An antibody Fv against a Klebsiella oxytoca winged helix protein

The starting design was an antibody Fv, modeled with its heavy-chain CDR3 lying along a strand of a winged helix-turn-helix domain-containing protein from Klebsiella oxytoca. All structures and outcomes here came from computer prediction, not measurement, and real binding may differ.

Target, possibly one domain of the protein: MDAYNSNKDAEIYGYCIGENIEFRVCPPVLVNICTGRSIRLRPTMARLLGYFLQHARDKLISDSRIVSDVFEQYGLKCSQQRLWQAVRALKEVLSKCGFKREFIMRIRNSGFTLSDERVVTLFLRDPFDNQEG

Starting design: VH: EVQLVESGGGLIQPGGSLRLSCSASEFTISSYAMTWVRQAPGKGLEWVSIIYPRGITFYADSVKGRFSISRDDSRNTLYLQMNSLRAEDTAVYYCARDLGKGDHVVLPVALDIWGQGTMVTVSS VL: QSALTQPPSASGSPGQSVTISCTGTRSDVGLLNYVSWYQQHPGKAPKLIISEVKKRPSGVPARFSGSKSGNRASLTVSGLQTEDEADYYCSSNVSITLGIVFGTGTKVTVL

Antibody residues carry H: or L: for the heavy or light chain, and residues without a prefix belong to the target. Numbering is sequential along each chain, not by an antibody scheme.

In CDR-H3, H:V105 paired its backbone with F123 and rested against V120. H:H104 and H:V106 covered F123, while H:D98 formed a salt bridge with R125. CDR-H2 reached V120, R118 and C16, and CDR-L3 met L122 and I33. This design was the first baseline, meaning the best so far, on which each mutant was built.

1. We began with H:P108F, which replaced a CDR-H3 proline that had no consistent contact with the target. The prediction was a large loss of binding. The mutant could not be placed reliably, leaving no contacts to explain the result. Proline restricts the backbone, so it may have been holding the loop in a shape this particular design needed.

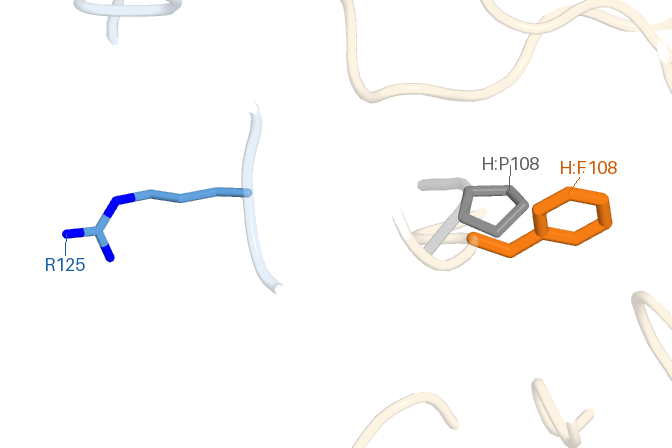
The H:P108F swap near R125, with the old side chain in gray, the new one in orange and target residues in blue. Here and below, any dashes link polar atoms that lie close in one sampled model; the description keeps to bonds found in a majority of the models.

2. L:R26L/L:Y34W changed two CDR-L1 residues: an arginine with no lasting target contact and a tyrosine that grazed R125. When these were introduced, predicted binding held about steady. The pose shifted and L:W34 packed against R125, while L:L26 remained out of contact. An indole offers arginine a broad face, but the added contact brought no net gain, and the baseline stayed.

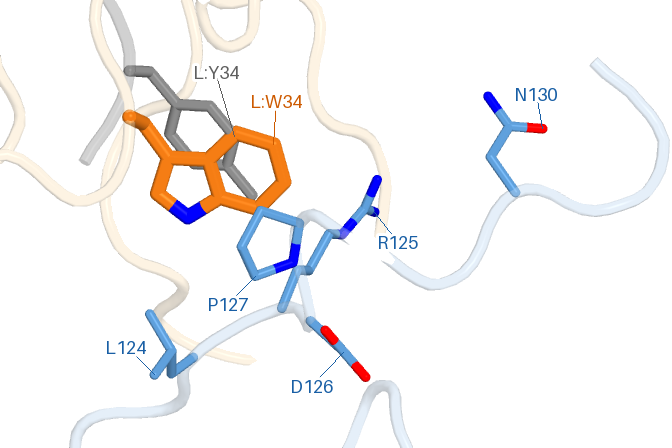
L:Y34W beside target residues L124, R125, D126 and P127.

3. Next came H:V109Q/L:E52L/L:I96Y. H:V109 had packed against R125, L:I96 against L122, and L:E52 in CDR-L2 had no regular partner. Against the baseline, this mutant was predicted to be a poorer binder. No dependable pose emerged. A polar glutamine or a bulky tyrosine may have disturbed the packing, but the three swaps could not be separated.

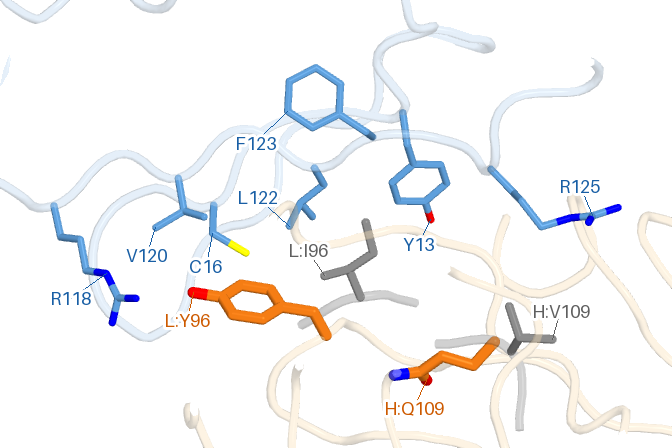
L:I96Y and H:V109Q with target residues including C16, L122 and R125.

4. H:F58D/L:T97I altered the CDR-H2 phenylalanine lying on C16 and the CDR-L3 threonine touching I33. With this pair, the model suggested much weaker binding. Its placement on the target was uncertain. Putting a charged aspartate where a ring had covered a nonpolar cysteine was a plausible cause, although the isoleucine could also have contributed.

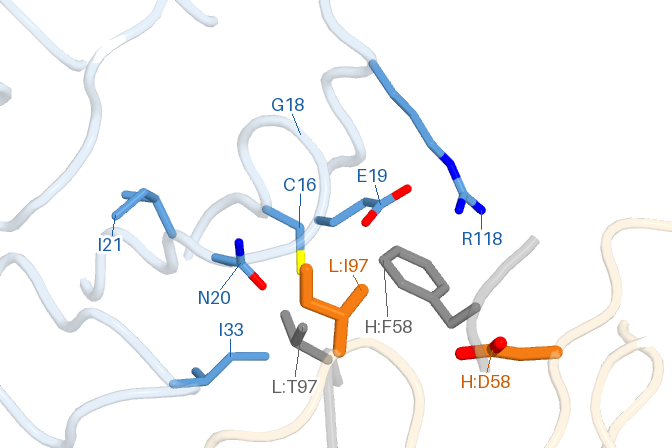
L:T97I and H:F58D with target residues including C16, I33 and R118.

5. H:F58L/H:D98N/L:T97V revisited those contacts with C16 and I33, and also neutralized the aspartate paired with R125. When it was modeled, the complex was destabilized. Again there was no trustworthy pose. Asparagine cannot form a salt bridge, and leucine lacks phenylalanine's flat face, so either loss might have mattered, as might the valine.

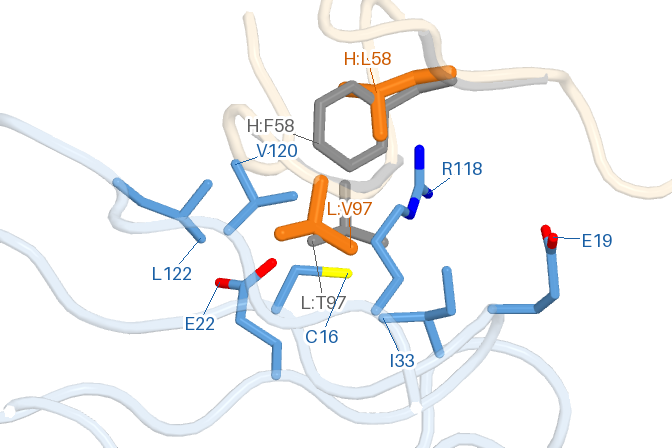
L:T97V and H:F58L, superposed on the earlier design's pose, near target residues C16, I33 and R118.

6. In H:T57M/L:D28Y, the CDR-H2 threonine had shared a backbone hydrogen bond with R118, and the CDR-L1 aspartate had only brushed S38. Predicted binding was diminished. The model settled on no clear arrangement. Methionine can make the same backbone bond, so the cost may have come from extra bulk or altered loop shape at either site.

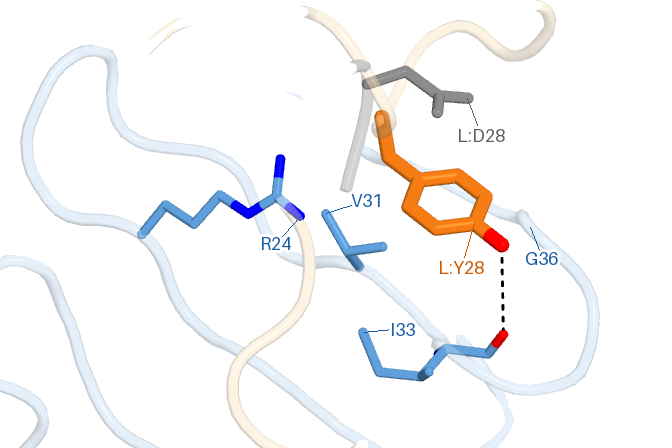
L:D28Y near target residues R24, V31, I33 and G36.

7. We then looked at H:V109P, at the CDR-H3 valine that packed against R125. The predicted call was reduced binding. Without a reliable pose, the reason stayed open. Both mutants that replaced this valine had fared worse, which hinted that its branched, nonpolar side chain helped support the loop beside R125.

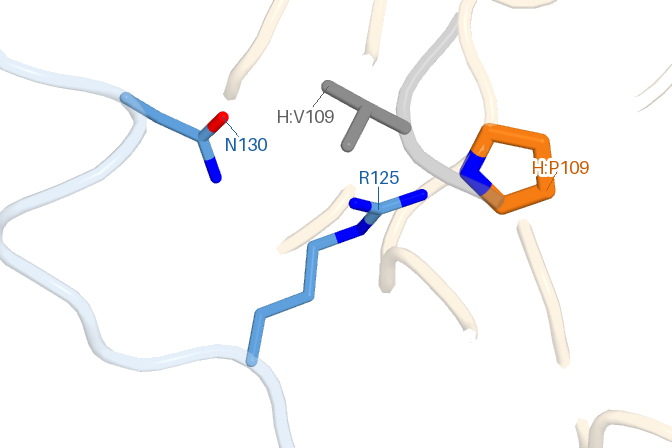
H:V109P, superposed on the earlier design's pose, near target residues R125 and N130.

8. H:G100H/L:I96P/L:T97F replaced a CDR-H3 glycine that skimmed R125, along with the CDR-L3 residues on L122 and I33. When these entered the baseline, predicted binding improved greatly, and all three were carried forward. The pose shifted. H:H100 packed against R125 and hydrogen bonded to N7, L:P96 touched both C16 and L122, and L:E52 gained a salt bridge with R125. L:F97 spread across C16, G18, E19, N20, E22 and I33. Its ring probably suited this patch because glycine leaves room for a flat group to approach the backbone, but no single swap could be given the credit.

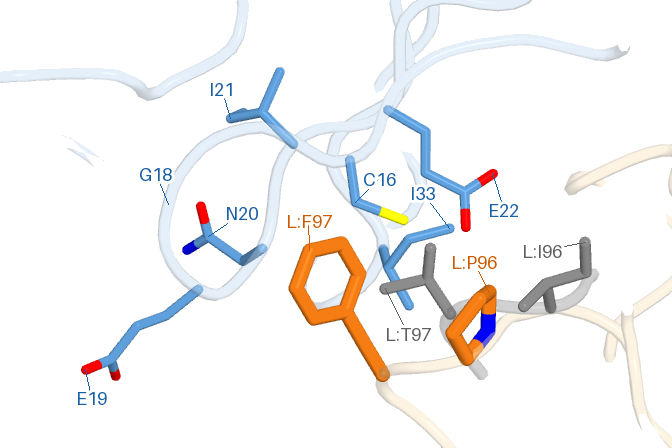
L:T97F and L:I96P with target residues C16, G18, E19, N20, I21, E22 and I33.

9. L:G30K put a lysine in CDR-L1, where glycine had made glancing contact with R24. Against the new baseline, the mutant was predicted to bind about equally well, and it was not kept. The lysine found no stable partner, perhaps unsurprisingly near another positive charge. The pose moved, giving H:K64 a salt bridge with E19 and bringing L:D28 against G36, with no overall benefit.

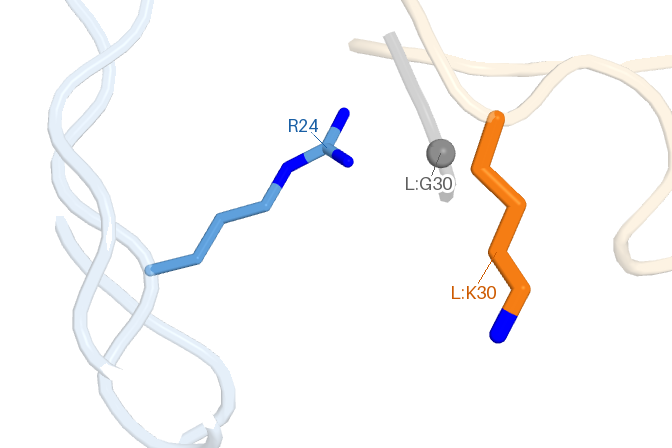
L:G30K near target residue R24.

10. H:D103K/H:P108F changed two CDR-H3 residues, neither in sustained contact with the target. With both swaps, the Fv was predicted to bind more tightly, and this became the baseline. In a shifted pose, H:K103 made a backbone hydrogen bond with D126, H:F108 paired its backbone with L124, and H:L107 did likewise with F123. Removing proline frees a backbone NH, which may have helped extend the pairing, while lysine may have suited the acidic D126 better than aspartate did. Yet H:P108F alone had been very costly in the starting design, so any benefit presumably depended on the lysine or the swaps already adopted.

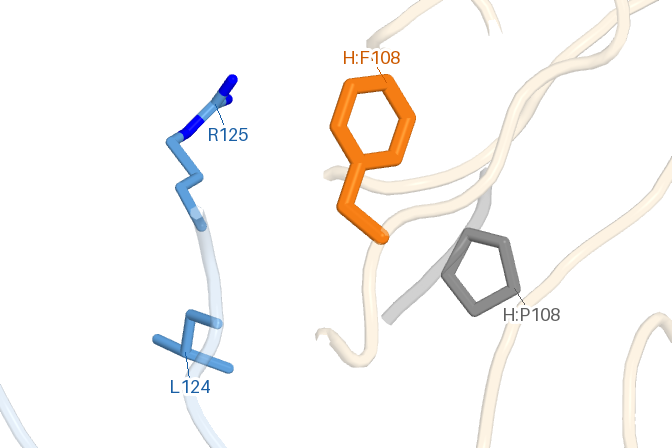
H:P108F near target residues L124 and R125, with the earlier binder superposed on the mutant's pose.

11. L:Y34F removed the hydroxyl from a CDR-L1 tyrosine that by now lay against L124. When it was modeled, the complex was stabilized, and the swap joined the baseline. L:F34 packed against the same leucine, so the contacts alone did not explain the gain. A wholly nonpolar ring may have suited that neighbor better. The earlier tryptophan had faced R125 in a different pose and was not a direct comparison.

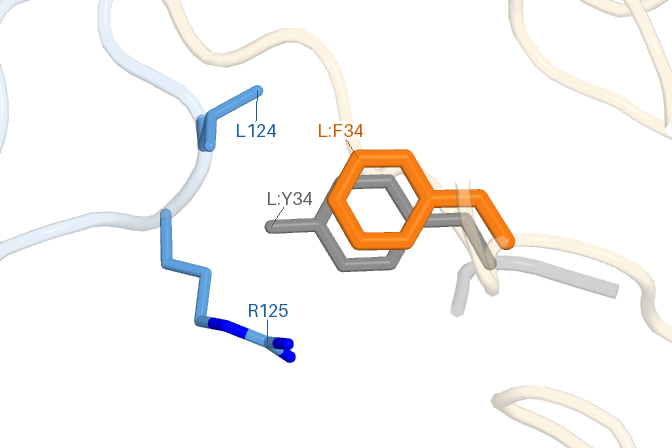
L:Y34F beside target residues L124 and R125.

12. H:K101L/L:P96L replaced a CDR-H3 lysine at the fringe of D126 and the CDR-L3 proline seated on C16 and L122. Predicted binding was sharply diminished. The mutant had no convincing pose. Leucine may have loosened or crowded CDR-L3, and the lost positive charge near D126 may have added to the cost.

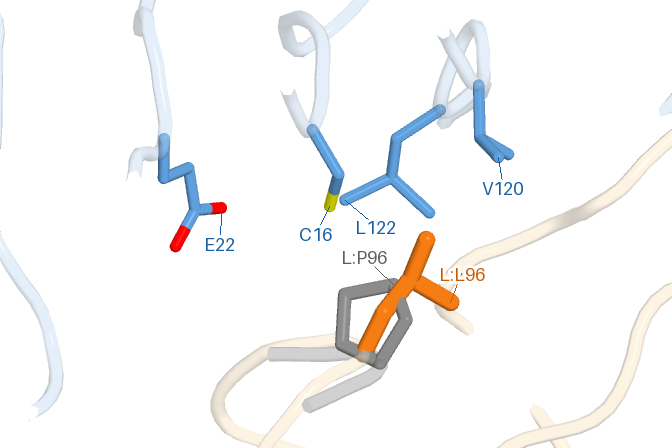
L:P96L near target residues C16, E22, V120 and L122.

13. We looked next at H:F108W/L:F97W. H:F108 had paired its backbone with L124, and L:F97 had covered C16, G18 through I21, and I33. The predicted call was a severe drop in binding. L:W97 touched only C16 and E19. H:W108 hydrogen bonded to the backbone of L124, but the backbone-to-backbone pairing was gone, as was the packing of H:L107 against L124. The larger rings probably fitted poorly, though their separate costs were unknown.

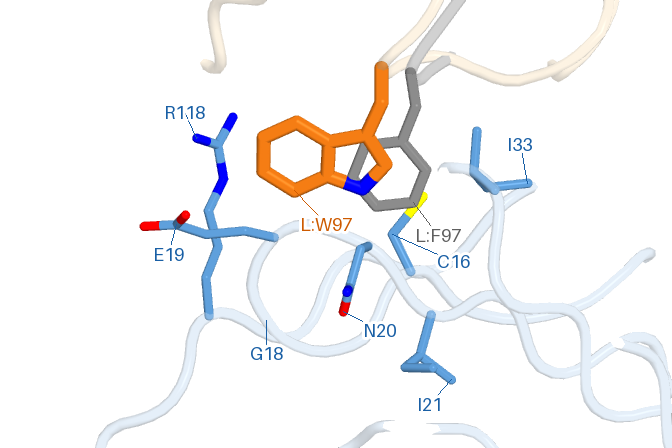
L:F97W with target residues including C16, E19, N20 and I33.

14. L:P96I restored the original isoleucine in place of the proline on C16 and L122. When it was introduced, predicted binding declined, and the baseline stayed. L:I96 kept both contacts and added a backbone hydrogen bond with E22. H:V105 reached L122, but L:S95 lost its packing against I33. Since this was a single swap, it showed that proline was preferred in this setting, perhaps because it held CDR-L3 in shape. That would also fit the leucine mutant.

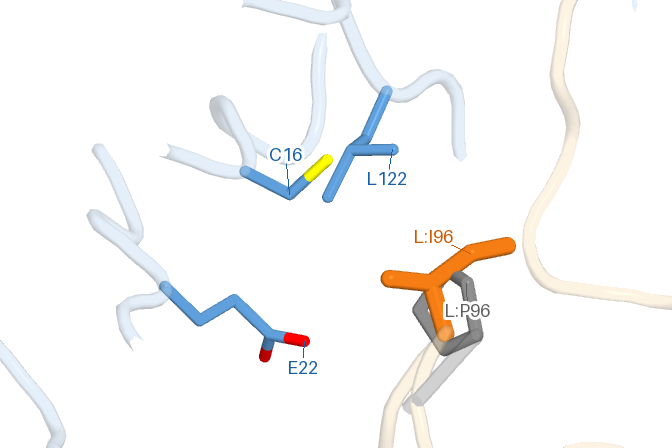
L:P96I beside target residues C16, E22 and L122.

The best design overall was mutant 11, which carried H:G100H/H:D103K/H:P108F/L:Y34F/L:I96P/L:T97F. It was predicted to bind far better than the start, with a confidently modeled interface in which H:H100 now hydrogen bonded to Q131.

Final design: VH: EVQLVESGGGLIQPGGSLRLSCSASEFTISSYAMTWVRQAPGKGLEWVSIIYPRGITFYADSVKGRFSISRDDSRNTLYLQMNSLRAEDTAVYYCARDLHKGKHVVLFVALDIWGQGTMVTVSS VL: QSALTQPPSASGSPGQSVTISCTGTRSDVGLLNFVSWYQQHPGKAPKLIISEVKKRPSGVPARFSGSKSGNRASLTVSGLQTEDEADYYCSSNVSPFLGIVFGTGTKVTVL

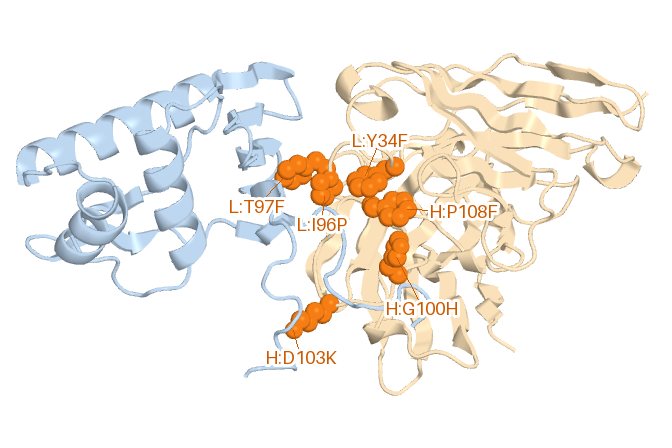
The whole final complex, with the target in pale blue, the binder in pale orange and side chains that differ from the start as orange spheres.

So what did this target want? The predictions favored a CDR-H3 that paired its backbone with F123 and L124 through H:V105, H:L107 and H:F108. Nonpolar side chains covered the surrounding surface: H:I56 and H:V105 on V120, H:F58 on C16, and H:L107 and L:F34 on L124, with phenylalanine preferred to tyrosine at L:34. In CDR-L3, they favored a rigid proline at L:96 over C16 and L122, beside a phenylalanine at L:97 spanning C16, G18 through I21, and I33. At the polar edge, the best design placed acidic L:E52 against R125, H:K103 by D126 and H:H100 by Q131.

The predictions argued against isoleucine in place of L:P96, paired tryptophans at H:108 and L:97, and proline at H:109 in the starting design. Mutants that gave up H:F58 also fared worse, though always alongside other swaps. Finally, they favored judging each swap in context, since the same phenylalanine at H:108 belonged to both a much poorer mutant and the best one.